A pocket lined with aromatic and aliphatic side chains offers a binder ample greasy surface, but any polar group carried into it needs a partner to replace the water left behind. Such a site, bordered by loops with exposed backbone, occurs in the present target, a nuclear transport factor 2 family protein from Kineosporia. All structures and outcomes here are computed, and none has been tested experimentally.

Target sequence: MTTDLTTDHTTTLTALEARIQRLEDRAAIVDVVISYAAAIDRRDWDTWSSLFTDQVHVDFSEAGLPAADFPREQFVGFARQGLDPWPATQHLSPNHQVVIDGDEAVCYSSMYAQHHTEQGDYVMRGSYDNHLVRTANGWKIARLVQHVSWLEGDPRMATSS

Starting minibinder, 65 residues: MTPEEQKRELEEAAEEIMEAAEERGYPPEQWKQIASAALIGIPPGESREEWRRRAEIIAKYGISF

Co-folded model of the target and the binder:
Amino acid sequence: MTTDLTTDHTTTLTALEARIQRLEDRAAIVDVVISYAAAIDRRDWDTWSSLFTDQVHVDFSEAGLPAADFPREQFVGFARQGLDPWPATQHLSPNHQVVIDGDEAVCYSSMYAQHHTEQGDYVMRGSYDNHLVRTANGWKIARLVQHVSWLEGDPRMATSS
Amino acid sequence: MTPEEQKRELEEAAEEIMEAAEERGYPPEQWKQIASAALIGIPPGESREEWRRRAEIIAKYGISF
């Protein structure tokens, strides 16, 4: 008699656990995309590096960069080289749209990448498609595609003189 | 092409791209990244003309993350 009630209770708990896992997965994926923007502005390169798989495919070809596979450390070094000279940046990656398929996911976001000096700003406007995989250390970006909509200001970093 | 010859070829291309970035009015802080971007991930067989064209597009649009 009790095995039927136990089986029903176990089935209900399993279904609830699956629903909670999906909600947690969505929240974790969104947190990766938000951390991408926040960590780069803090120059927290350790946190930023941790967001990617060991090999990451980067497609920034709309801005002229060749699409390529990178060791994570090479991509992080490239970003660091470009961002560290700017006195201030503010990246916003809102408007998240997440699709999860098992251990893989895609997250769309807007891209608002502002770079600032006292003498002038440069802003790139567009969007990202982030392709993520579940790993032992959480969800990580395995493929990143940048879409460019338009530029504002001057990409030549203005310097005081 | 030997690994040493390839390395020398890339170093010469990087110097040319950095000089072009200076001529376009980029400050020294951005020269290396423009050259790195134009040359990163390049498969064997691409020409210096293709690398320079890529650098021109990058210099026009800038690099953003």

Residues belong to the binder unless assigned to the target. In the starting model, terminal F65 lies among target I40, F60, F75, F78, A79 and L83, and its backbone hydrogen bonds to target Y36 and Y128. The second helix crosses target F78, the third rests on the target loop from A63 to P66, and the stretch from R24 to Q30 meets the target's tail. Each variant is built on, and compared with, the best design so far, called the reference.

The A37G/A59L/G62L variant is predicted to bind the target much worse. A37, in the second helix, rests against target L65 and F78, and glycine removes its methyl group. A59 and G62 only graze the target. The variant has no reliable placement, so the cause is uncertain.

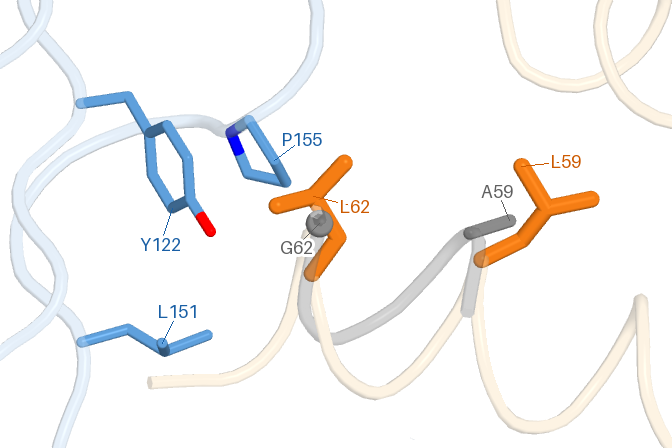
G62L and A59L overlaid on the reference pose near target Y122, L151 and P155, with old side chains gray, new ones orange and target residues blue. Only one of the repeated predictions is pictured each time, with dashes for its possible hydrogen bonds; the description keeps to bonds found in a majority of the models.

By the model's reckoning, the A37P/R54G/I63V variant is a far weaker binder than the reference. Proline may distort the second helix, glycine removes the side chain touching target P66, and valine shortens the one touching target F78. Without a dependable pose, these effects cannot be ranked.

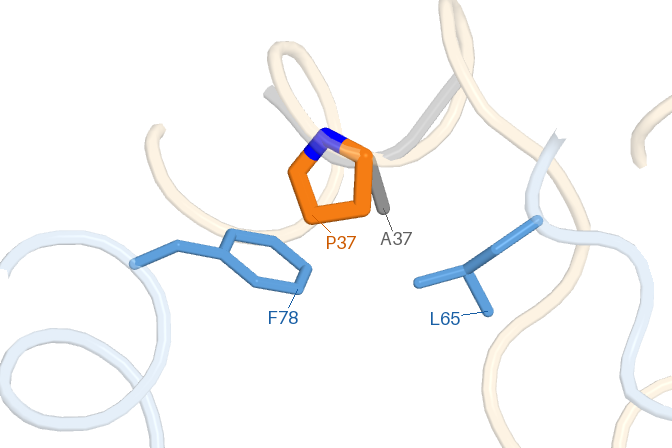
A37P overlaid on the reference pose beside target L65 and F78.

For the binder carrying R24A/E29V/A37E, the computed association is disfavored relative to the reference. A24 keeps the backbone hydrogen bond to target R156, and position 29 moves from target M157 to P85. E37 retains target L65 but loses F78, as does I63. A carboxylate plausibly suits this nonpolar patch poorly.

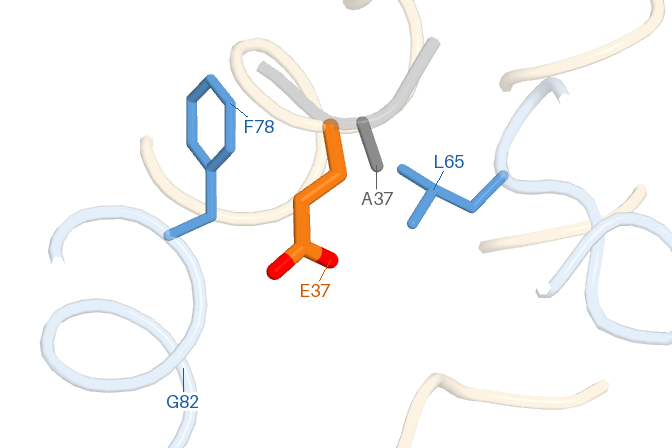
A37E with target L65, F78 and G82.

The R24Y/G62E/F65Y variant, set against the reference, is predicted to be a weaker binder. It alters the end of the first helix, puts a charge in the terminal loop and adds a hydroxyl to the pocket ring. Burying that hydroxyl could be costly, although no trustworthy pose shows it.

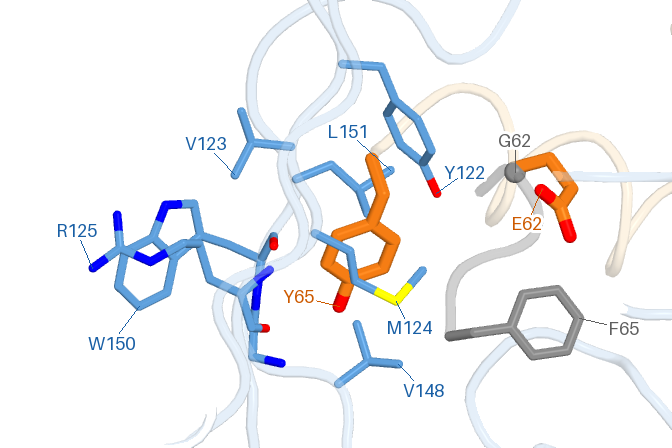
F65Y and G62E overlaid on the reference pose near target Y122, M124, V148 and L151.

A change is made to the binder: Y26R/P27L/I63E. The predicted outcome for binding is a decline, with the placement uncertain. In the reference, Y26 and P27 lie along the target's tail and I63 touches target F78. Arginine beside target R156 and glutamate beside an aromatic ring are both possible liabilities.

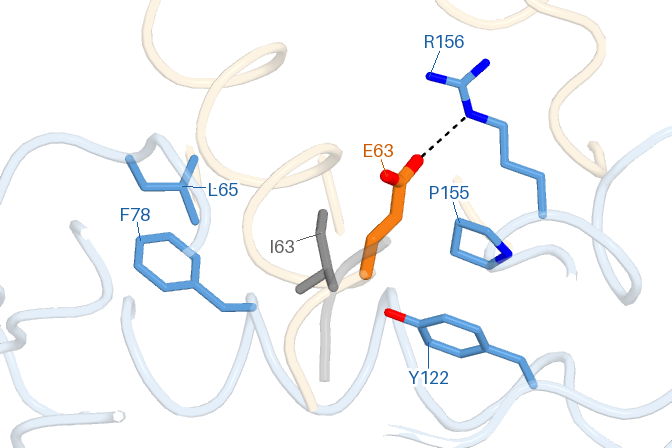
I63E with target L65, F78, Y122, P155 and R156.

The Q30K/A37E/F65Y variant is expected to bind far worse. It repeats two polar substitutions at nonpolar surfaces and removes the Q30 amide, which hydrogen bonds to the backbone of target P155 and M157. No convincing complex emerges to separate their effects.

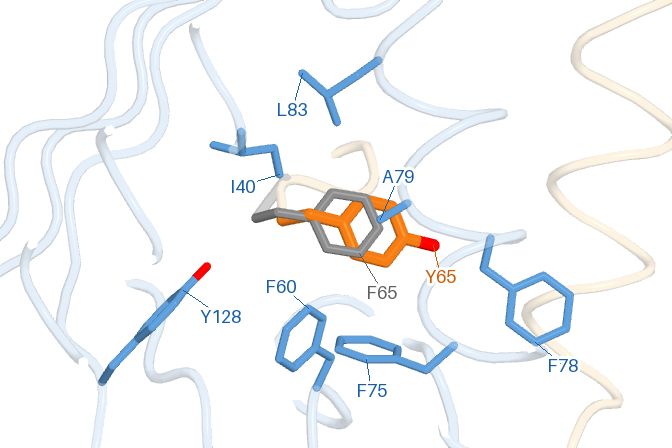
F65Y among target I40, F60, F75, F78 and L83.

The model rates G25F/Q33L/F65V as a much weaker binder, with no settled pose. Phenylalanine replaces a loop glycine near target R156, leucine cannot reproduce the hydrogen bond from Q33 to the backbone of target F78, and valine puts less bulk in the pocket.

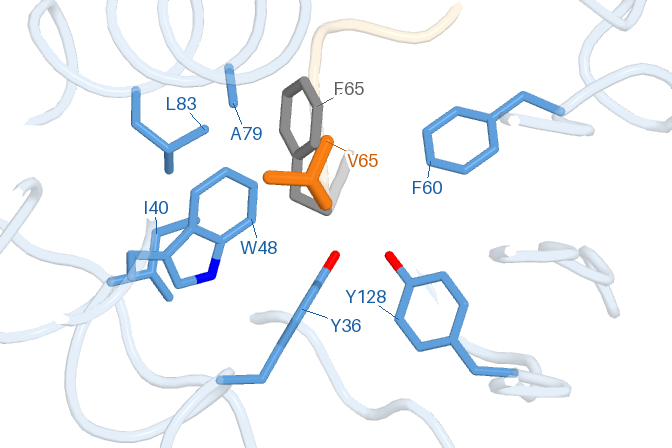
F65V with target Y36, I40, W48, F60 and L83.

With Q30A/I58V/F65V, predicted association is strongly disfavored. All three side chains shrink: at the target's tail, against target G64 and L65, and in the pocket. The pose is again unreliable, and the loss cannot be assigned to V65 alone.

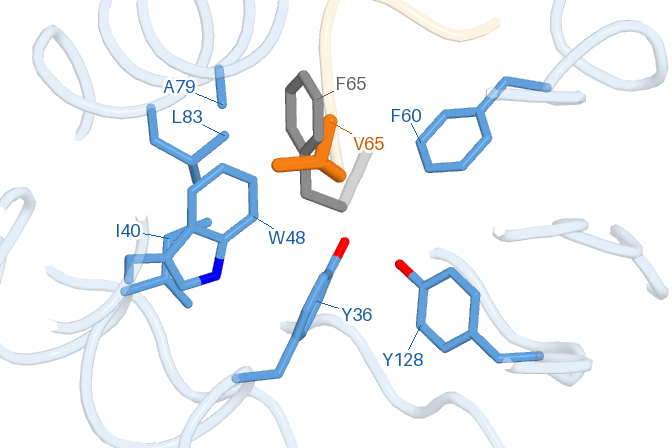
F65V with target I40, F60, A79, L83 and Y128.

Set against the reference, Q33N/S36G/Y61K is a weaker binder in the model. N33 loses the hydrogen bond to target F78 and merely brushes target Q81, while G36 has no steady contact. K61, in the third helix, keeps the tyrosine's contacts with target Y122 and L151 and adds a hydrogen bond to the backbone of target E62. Elsewhere, P27 leaves the target's tail, which may contribute.

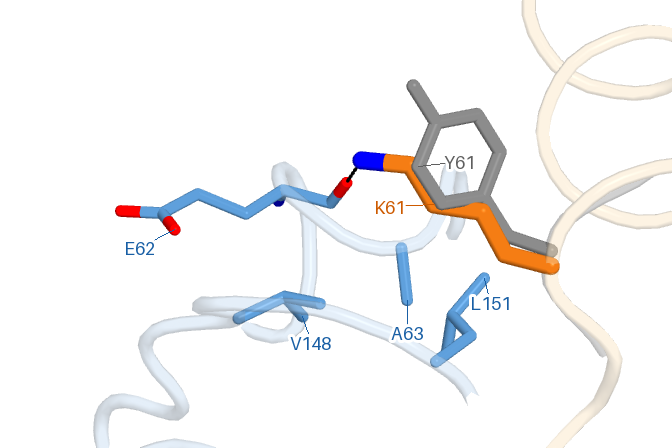
Y61K with target E62, A63, V148 and L151.

The next substitutions are Q33E/S36A/R54K, and the predicted outcome is a steep decline. Glutamate lacks the hydrogen bond donor that Q33 offers the backbone of target F78. The changes near target Q81 and P66 look milder, but no credible pose confirms this reading.

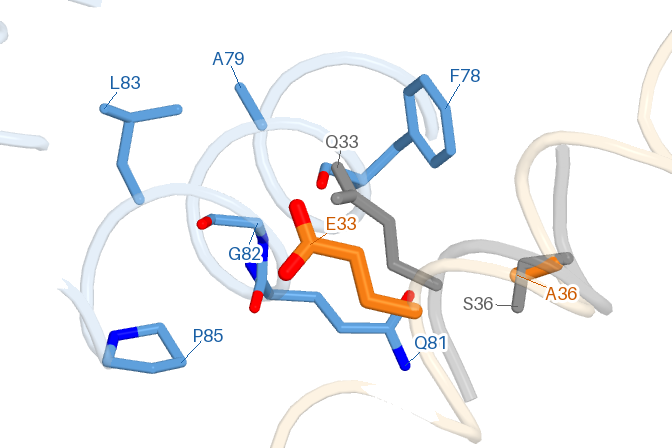
Q33E and S36A overlaid on the reference pose near target F78, Q81, G82 and P85.

The K32R/I57Q/Y61S variant is predicted to bind worse and cannot be placed securely. K32 only skims target Q81, whereas I57 covers target A63 and G64, and Y61 meets target L151. Losing nonpolar surface from the third helix is a reasonable explanation. None of the substitutions so far is retained.

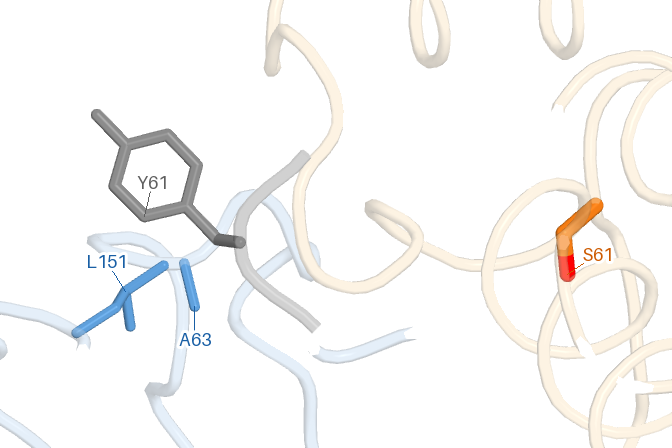
Y61S overlaid on the reference pose beside target A63 and L151.

By the model's reckoning, Q33N/G41M/F65V is a far stronger binder, and it becomes the reference. G41, in the loop after the second helix, hardly reaches the target, but M41 extends to target V58, F70, F75 and F78. V65 gives up target F75 while keeping the ring's other nonpolar partners, and its backbone bonds to target H91 and Y128. N33 again makes little contact.

Both Q33N and F65V appear earlier in unsuccessful variants, which points to methionine, perhaps working with valine: its flexible side chain reaches a wall that the terminal residue no longer touches. No variant isolates this effect.

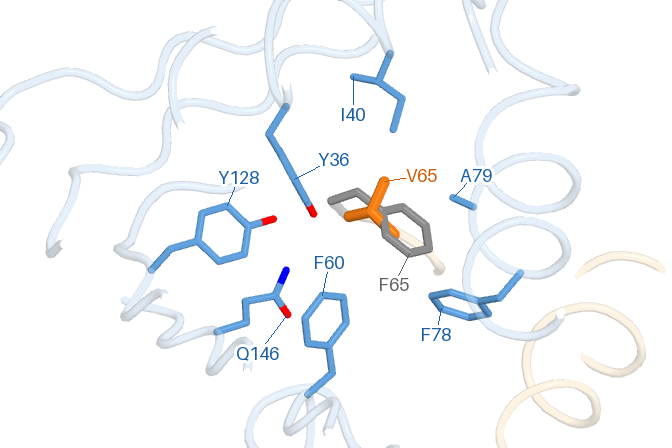
F65V with target Y36, I40, F60, F78, A79 and Y128.

For the binder carrying M41T/I58F/V65A, computed association is heavily disfavored, and no firm pose results. Threonine and alanine withdraw bulk from both pocket positions, probably leaving it underfilled, while phenylalanine may crowd target G64 and L65.

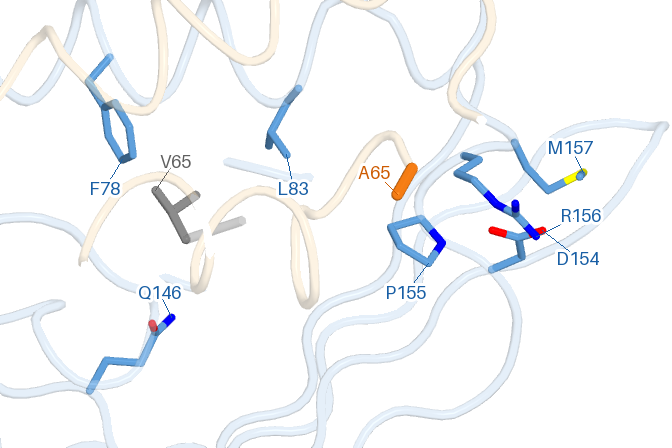
V65A overlaid on the reference pose near target F78, L83, Q146 and P155.

The E29Q/I58V/Y61K variant, set against the reference, is a weaker predicted binder. Q29 and V58 keep their predecessors' partners. K61 gains the backbone bond to target E62, but here it forfeits the tyrosine's contacts with target A63, M124 and V148, a possibly unfavorable exchange. S36 also loses its hydrogen bond to target Q81.

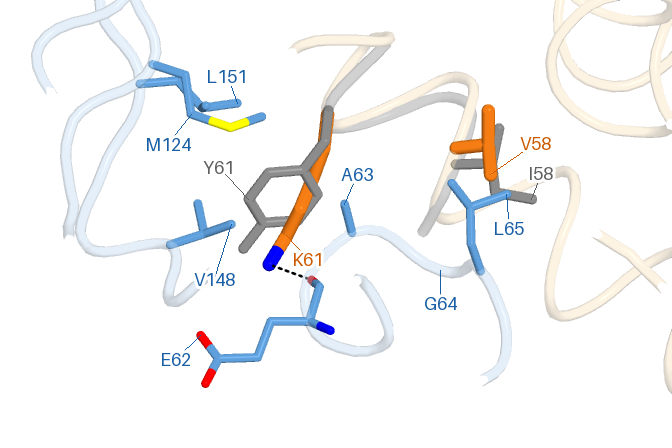
Y61K and I58V with target E62, A63, G64, L65, M124 and L151.

The binder next receives E29R/Q30E/I40L, and the modelled outcome is a large decline. R29 bonds to the backbone of target T159, but E30 loses the hydrogen bonds from Q30 to the backbone of target R156 and A158, as expected if a donor is needed there. L40, in the second helix, keeps target F78 but exchanges side-chain contact with target Q74 and Q81 for G77.

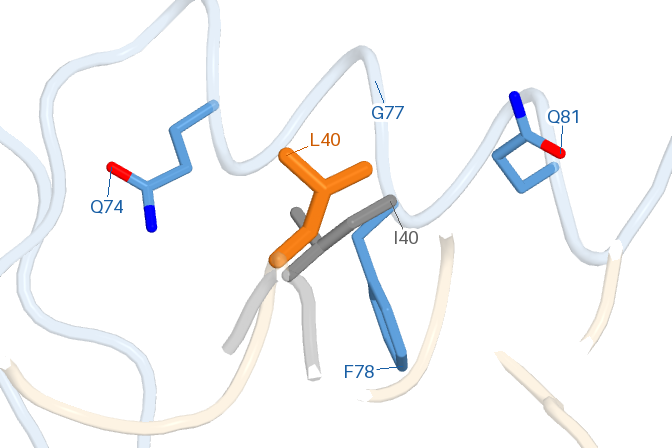
I40L with target Q74, G77, F78 and Q81.

The E29Q/A59L/K60R variant is predicted to bind better, and all three substitutions are carried forward. None of the new side chains contacts the target steadily, and Q29 gives up target S160. Elsewhere, Q30 regains its bond to the backbone of target P155 and N33 meets target P85, while other contacts lapse. The contacts do not clearly explain the gain.

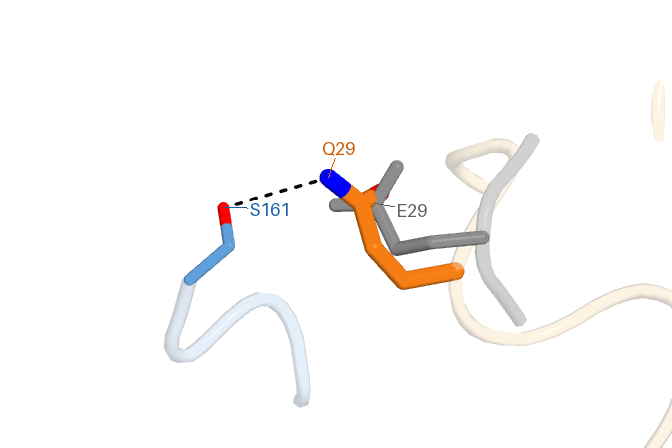
E29Q near target S161, with the old binder overlaid on the new pose.

In the model's estimate, N33S/I58S/I63W is a much weaker binder than the reference. S33 loses the hydrogen bond that N33 now makes to target Q81, along with contact to target P85. S58 touches target G64, and W63 keeps target F78 while trading G82 for L65. Q30 loses its bond to target P155, so the bulky indole may shift the binder despite making new contacts.

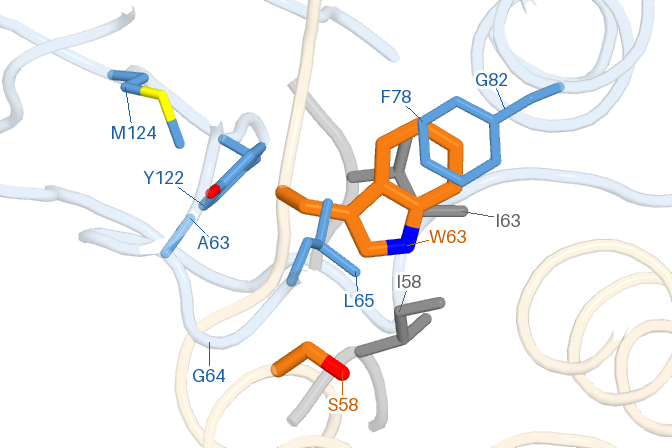
I63W and I58S with target G64, L65, F78, G82 and Y122.

For the binder carrying R48F/R52M/Y61K, predicted association is favored over the reference, and the substitutions are kept. Positions 48 and 52, in the third helix, make no steady target contact before or after. K61 again adds the bond to the backbone of target E62, this time preserving the tyrosine's partners, target Y122 and L151. P27 and Q30 also return to target M157. Since Y61K accompanies two earlier declines, its value may depend on context, or the gain may arise indirectly from the other two substitutions.

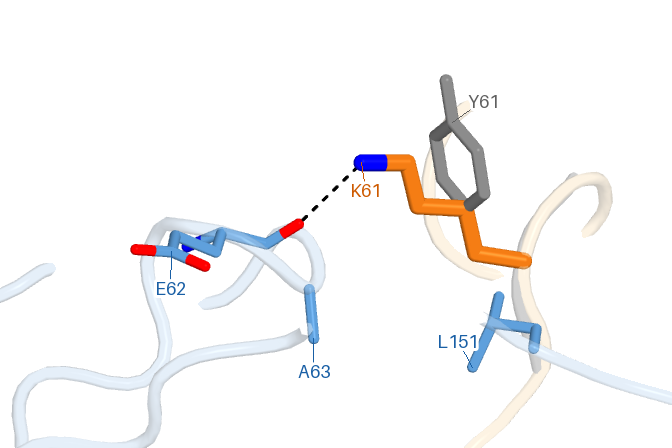
Y61K with target E62, A63 and L151.

This variant is the best overall, with a confidently modelled interface and far better predicted binding than the starting design. It carries E29Q/Q33N/G41M/R48F/R52M/A59L/K60R/Y61K/F65V.

Final sequence: MTPEEQKRELEEAAEEIMEAAEERGYPPQQWKNIASAALIMIPPGESFEEWMRRAEIILRKGISV

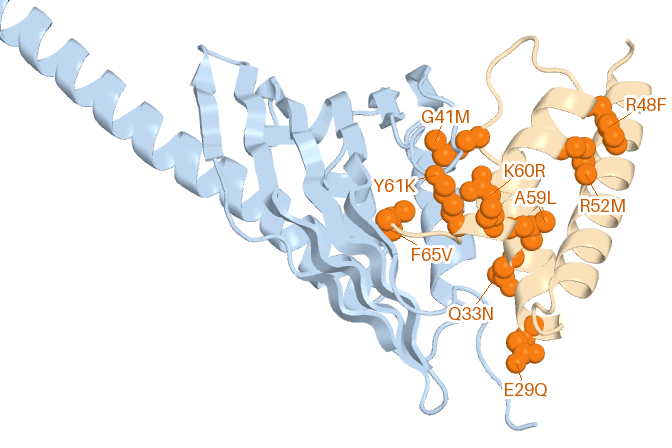
The final complex, with the target pale blue, the binder pale orange and side chains that differ from the start as orange spheres.

The predictions favor a pocket filled from two directions, by methionine at 41 against target V58, F70, F75 and F78, and by valine at 65 against target F60, A79 and L83. The terminal backbone remains hydrogen bonded to target Y128 and Q146. Around target F78, the preferred designs keep a small alanine at 37 and isoleucines at 40 and 63, while isoleucines at 57 and 58 cover target G64 and L65.

At the rim, the predictions favor hydrogen bond donors: glutamine at 30 for the backbone of the target's tail, an amide at 33 near target Q81 and, in the final context, lysine at 61 for the backbone of target E62. They disfavor variants with carboxylates at 30, 33, 37 or 63, glycine or proline at 37, tyrosine at 65, tryptophan at 63, or both pocket side chains shortened together. Because every substitution is made in combination, each of these preferences remains an inference.